Q: What is the target, and where does the binder sit?

A: It is ribosomal RNA large subunit methyltransferase H from Eubacteriales. The binder, a nanobody, sits on a loop, its neighbouring strands and the edge of a helix. All structures and outcomes here are computed, and none is confirmed by experiment.

Q: These are the sequences, numbered sequentially along each chain rather than by an antibody scheme.

Target: MNIICISPLKKLDSPYAEAVREYEKRLGRYCKIKLFSTKSAPPWSPAAEILTITSGLAGAPMLSSEEFAARLAQYGLNGQTRLHFILADGPAVSENCLSLSHAQLSQPLLTVLLYEQIYRAFRIIHRHSYHK

Starting binder: QVQLVETGGGSVQAGDSLTLSCAASERISNLRAVGWYRQVPGKEREPVAALFTAAGIRNYADSVEGRFTISRDNAKNTMYLRMSSLKPEDTAVYYCAANKRYPDGPVTPYWGQGTQVTVSS

Here is the predicted structure of the unmutated complex.
Amino acid sequence: MNIICISPLKKLDSPYAEAVREYEKRLGRYCKIKLFSTKSAPPWSPAAEILTITSGLAGAPMLSSEEFAARLAQYGLNGQTRLHFILADGPAVSENCLSLSHAQLSQPLLTVLLYEQIYRAFRIIHRHSYHK
Amino acid sequence: QVQLVETGGGSVQAGDSLTLSCAASERISNLRAVGWYRQVPGKEREPVAALFTAAGIRNYADSVEGRFTISRDNAKNTMYLRMSSLKPEDTAVYYCAANKRYPDGPVTPYWGQGTQVTVSS
Repeated sequence: MNIICISPLKKLDSPYAEAVREYEKRLGRYCKIKLFSTKSAPPWSPAAEILTITSGLAGAPMLSSEEFAARLAQYGLNGQTRLHFILADGPAVSENCLSLSHAQLSQPLLTVLLYEQIYRAFRIIHRHSYHK
Repeated sequence: QVQLVETGGGSVQAGDSLTLSCAASERISNLRAVGWYRQVPGKEREPVAALFTAAGIRNYADSVEGRFTISRDNAKNTMYLRMSSLKPEDTAVYYCAANKRYPDGPVTPYWGQGTQVTVSS
């Protein structure tokens, strides 16, 4: 699984950068994951699944950790090997987003929360596959 | 089935501007991302610009940042690549690309046929 996260921030400041780096380290056994700014040349692929991530957006679907893990697992079963997570920073089409919180979060915190949820999803997937 | 048709390619001089169009067979708002790739013979296709439709976020390759602009006209189901300050290095076949997510399946990529852009020094 190859995961690209695209952030509206040019740079993620401490302590948030350190938290993301720690999750990247832990995720290295499950996937390749990298964070880019929207100002960088994007490694977009038309074959990539795109999930637009938001917080505090009325009408945007929310998933439990188990539901998010099931979605990632289904991508693997469907042969989807590339994911792009787009961290939204402003007006968005709510039904095409995935909200990680009812509360509005700052971009640095939303980025860390996304990384935590990706890590948790792989931990859930790995446990189910192991117990089968 | 998304069909994409590029138009607007041609030959121009260095420093000129050119606008490419990509007509889609369905609403741009139904697509997860739309964008432009380019290919020089003997090399792989490379990304040029992308528009992520849910949040309206635009991304550009470093080599075109500040010179190229991706945009859309939802009423015409058309996206555009406005290219200014063209350089001979921008000579390539330009492809419109999109992806669409179906509820029960993987994302499906779609490509146009390509349009040639030639920039003479």

Is the N99D variant predicted to bind more tightly than the starting design?

A: No, far less tightly. Asn99 in CDR3 packs on the target's Pro46 and hydrogen-bonds to the backbone of Pro46 and Ala48. With Asp, no reliable pose emerges. A negative charge probably sits badly against that backbone.

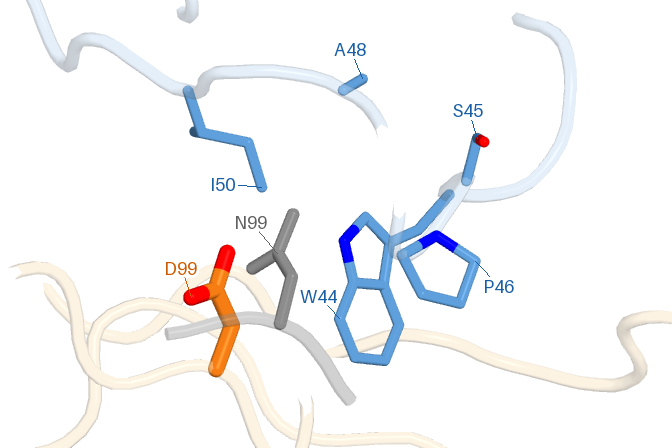
N99D near target Pro46 and Ala48, with the old side chain gray, the new one orange and target residues blue. Here and below, any dashes link polar atoms that lie close in one sampled model; only those that persist from model to model count as bonds in the text.

Q: Tell me whether F52W is expected to gain or lose affinity.

A: It loses predicted affinity. Phe52 in CDR2 nestles among the target's Ile6, Trp44, Ile50 and Ile86. Trp leaves the pose uncertain, perhaps because its double ring is too bulky for this hydrophobic pocket.

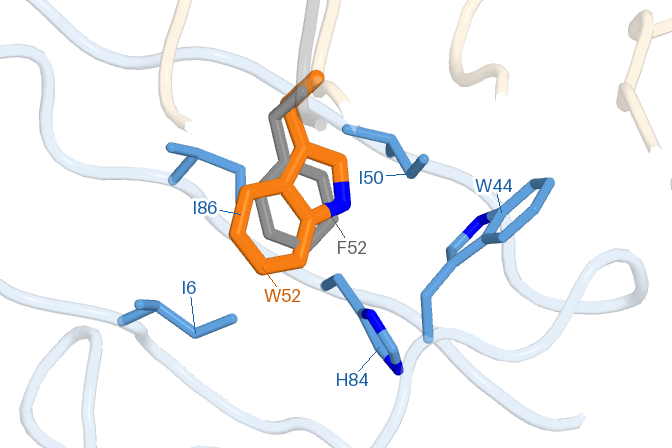
F52W with target Ile6, Trp44, Ile50 and Ile86.

Q: Does A50V affect predicted binding?

A: It doesn't appear to. Ala and Val at this CDR2 position both rest on the target's Trp44, so the extra bulk seems tolerated but unrewarded. The starting design remains the running best.

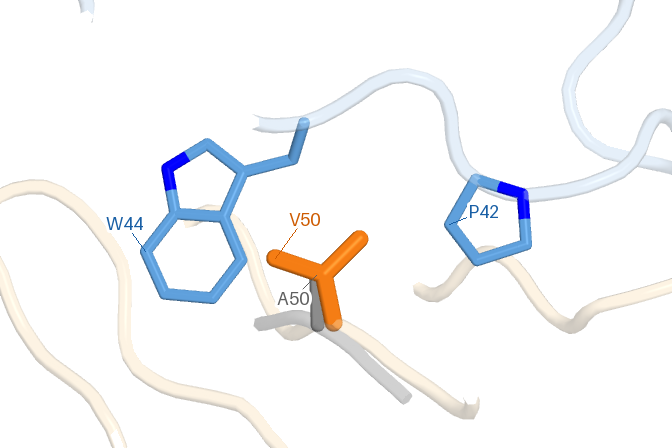
A50V beside target Pro42 and Trp44.

Q: Is R32V/P106D modelled to bind more tightly than the running best?

A: No, much less tightly. Arg32 in CDR1 lies against the target's Ile50, and Pro106 in CDR3 against its Asn78. The variant has no dependable pose, and either swap, or both, could be responsible.

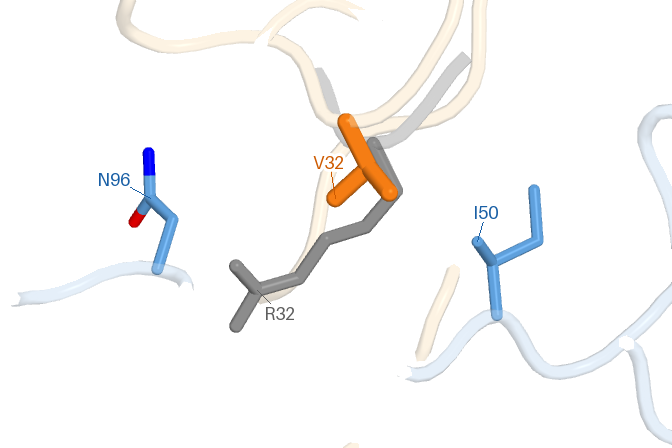
R32V near target Ile50 and Asn96.

Q: Does P106I alone gain or lose predicted affinity?

A: Neither; it is about unchanged. Ile only grazes the target's Asn78. The binder's Val107 loses its backbone hydrogen bond to Gln80, Ala97 leaves Pro46, and Arg101 nears the target's like-charged Arg71. The contacts don't explain why this costs so little.

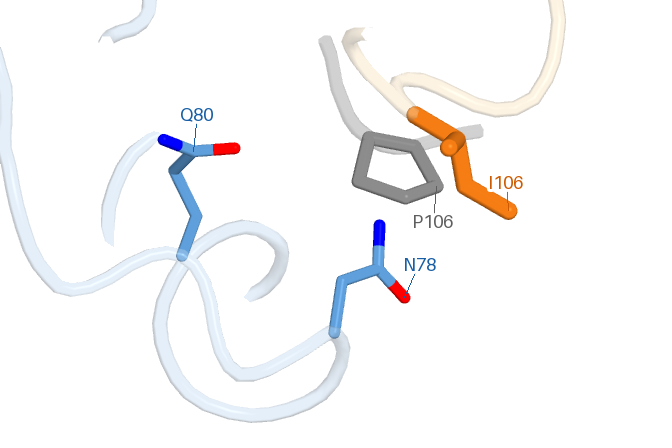
P106I with target Asn78 and Gln80.

Q: Tell me whether F52Y affects binding in the model.

A: It seems to: predicted binding improves. Tyr keeps Phe's packing and adds a hydrogen bond to the target's His84, suggesting that the pocket rewards a ring with a polar tip. Binder Asn59 loses its bond to the Thr38 backbone and Ala97 its contact with Pro46, yet this becomes the running best.

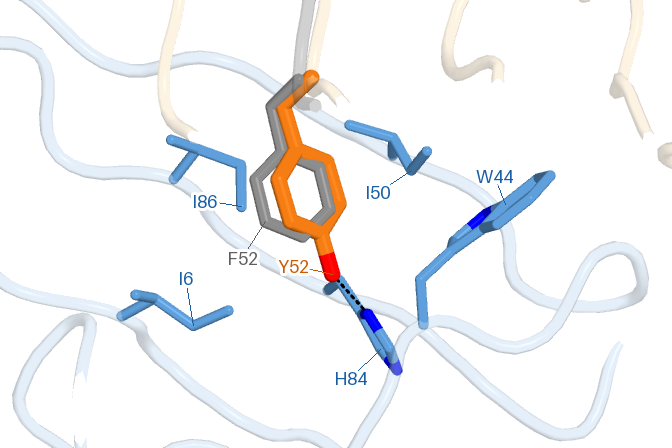
F52Y with target Ile6, Trp44, Ile50, His84 and Ile86.

Q: Is Y52I predicted to bind more tightly than that?

A: No, far less tightly, and no trustworthy pose is found. Ile is hydrophobic, but probably too short to fill the pocket, and it has no hydroxyl for the target's His84.

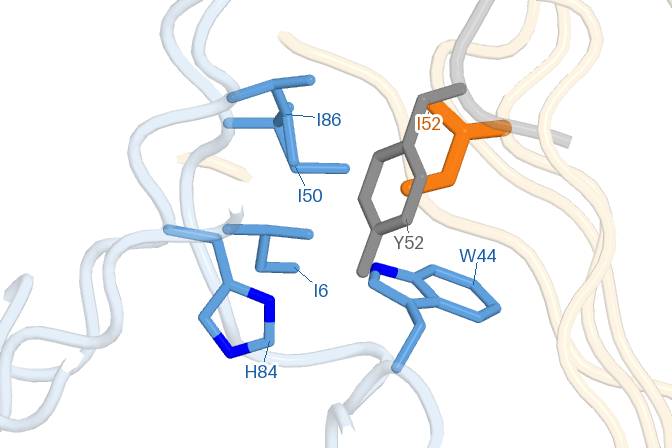
Y52I with target Trp44, Ile50 and His84.

Q: Should N59W gain or lose affinity?

A: Neither; predicted affinity holds about level. In the running best, Asn59 in CDR2 hydrogen-bonds to the target's Trp44 backbone. Trp bonds to the Ala41 backbone instead and leans on Pro43, while binder Val107 picks up packing on Gln80. It looks like an even trade.

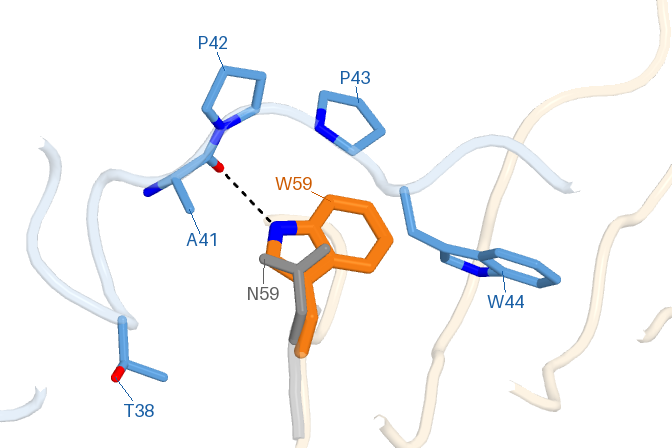
N59W along target Ala41, Pro43 and Trp44.

Q: Does A33P/R58K affect modelled binding?

A: It seems to: predicted binding weakens greatly. Ala33 in CDR1 packs on the target's Trp44, and Arg58 in CDR2 brushes Thr38; neither replacement holds a steady contact. Binder Pro106 gains Gln80, but Arg32 loses Ile50, Ala55 loses Ala88, and Ala54 loses its backbone bond to Val93. Proline may distort CDR1, though the two swaps can't be separated.

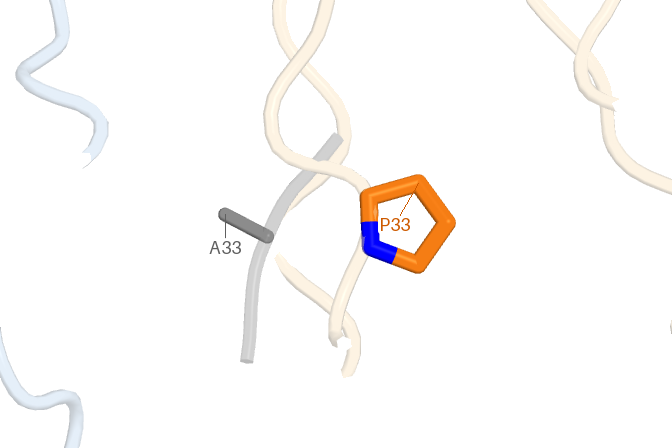
A33P, with the old binder laid onto the new pose and no target residue close enough to draw.

Q: Is Y52P expected to bind more tightly than the running best?

A: No, much less tightly, with no credible pose. Pro removes the aromatic ring and the bond to the target's His84, and it may also bend CDR2.

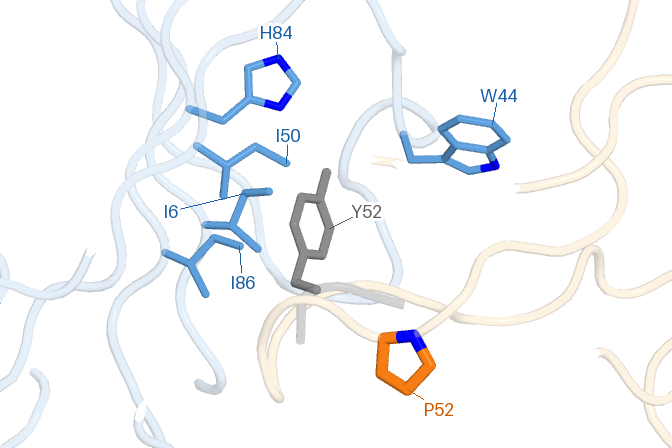
Y52P with target Ile6, Trp44, His84 and Ile86.

Q: Tell me whether R101L gains or loses predicted affinity.

A: Neither; it stays about the same. Arg101 in CDR3 forms a salt bridge with the target's Glu49 in the starting design, but has no steady contact in the running best. Leu has none either, so little seems to be at stake.

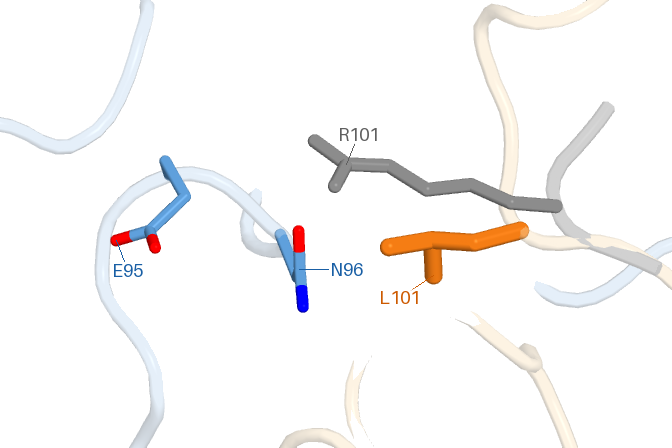
R101L near target Glu95 and Asn96.

Q: Does A50I affect predicted binding?

A: It seems to: binding weakens in the model. Ile still touches the target's Trp44, and binder Asn59 regains its bond to the Thr38 backbone, but Tyr52 loses its packing on Trp44. Ile may crowd a space that can just accommodate Val.

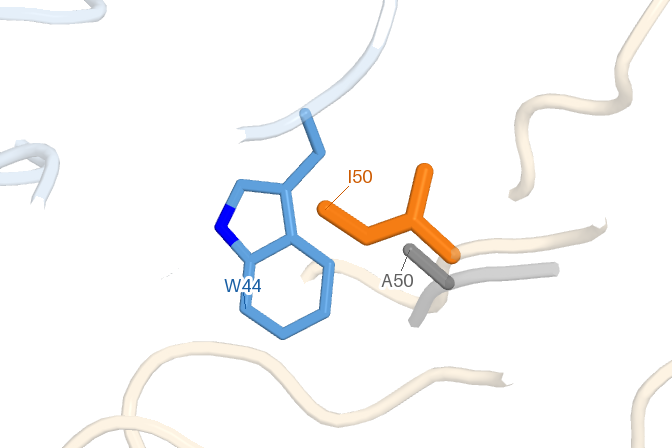
A50I beside target Trp44.

Q: Is R32Q predicted to bind more tightly than the running best?

A: Yes, more tightly. Gln keeps Arg's packing on the target's Ile50 and adds hydrogen bonds to Glu49 and the Ile50 backbone. The shorter amide seems better placed to meet this strand. R32Q joins F52Y in the running best.

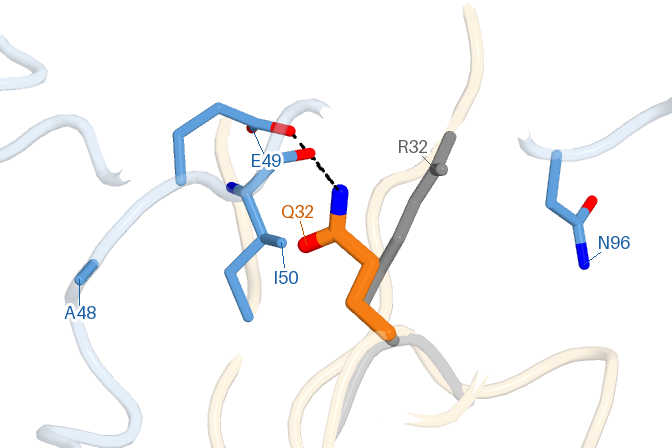
R32Q with target Glu49 and Ile50.

Q: Is V107L expected to gain or lose affinity?

A: Neither; predicted affinity hardly moves. Here Val107 in CDR3 packs on the target's Ala47, and Leu extends to Ala48 and Glu49 too. But binder Arg101 loses packing on Glu49 and Pro109 on Pro46, which may cancel the gain.

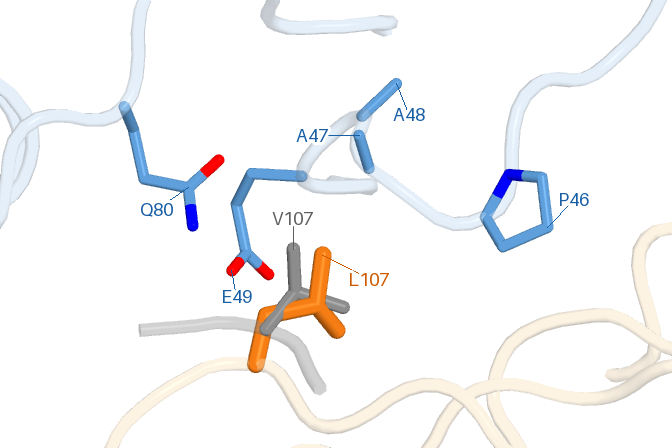
V107L with target Ala47, Ala48 and Glu49.

Q: Tell me whether A98F/N99G affects binding in the model.

A: It seems to: predicted binding improves, and both swaps are kept. Like Ala, Phe98 only skims the target's Trp44 and Pro46. Gly99 gives up Asn's packing on those residues and its bonds to the Pro46 and Ala48 backbone. Further along CDR3, Pro103 gains a backbone hydrogen bond to Asn78, Pro106 meets Gln80 and Val107 meets Ala48. Meanwhile binder Gln32 loses its hydrogen bonds and Ile57 leaves Ile86.

CDR3 may be settling differently, but neither swap can be credited alone. Asn99's bonds are dispensable here, which suggests that Asp's trouble is its charge.

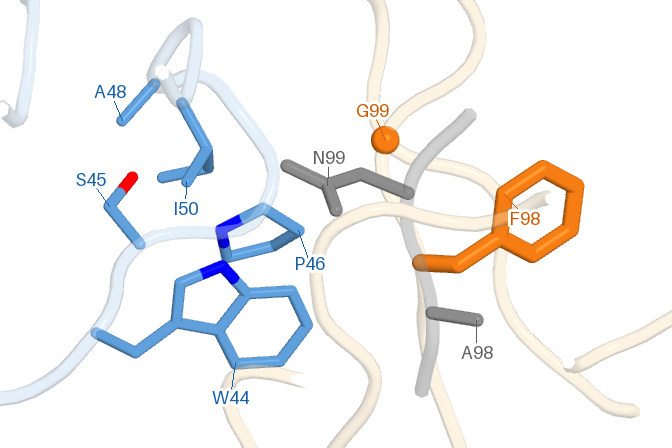
A98F/N99G with target Trp44, Pro46 and Ala48.

Q: Which design is best overall?

A: The one carrying R32Q/F52Y/A98F/N99G. It has a confident modelled interface and is predicted to bind far better than the start.

Final binder: QVQLVETGGGSVQAGDSLTLSCAASERISNLQAVGWYRQVPGKEREPVAALYTAAGIRNYADSVEGRFTISRDNAKNTMYLRMSSLKPEDTAVYYCAFGKRYPDGPVTPYWGQGTQVTVSS

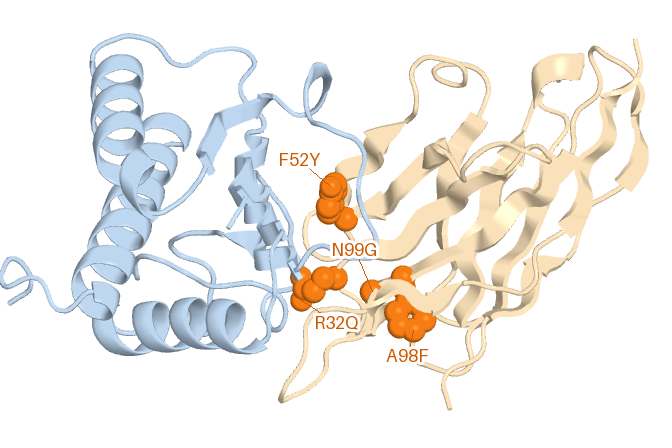
The whole final complex, with the target pale blue, the binder pale orange and side chains that differ from the start as orange spheres.

Q: What does this target want from a binder?

A: The predictions favor covering its Trp44 and Pro46, which the binder does with Ala33, Tyr37, Ala50, Ala97, Pro109 and Trp111. Position 50 should stay small, Ala or Val. Position 52 does best with Tyr, which packs among the target's Ile6, Trp44, Ile50 and Ile86 and bonds to His84.

Gln is favored at 32, against the target's Ile50, although its hydrogen bonds don't persist. Phe98 and Gly99 are favored as a pair, with CDR3 making backbone bonds to the target's Asn78 and Gln80. Positions 59, 101, 106 and 107 each tolerate the one single swap tried, though Arg101 bridges to Glu49 again in the final design.

The predictions argue against Trp, Ile or Pro at 52, Ile at 50, Asp at 99, and the pairs R32V/P106D and A33P/R58K.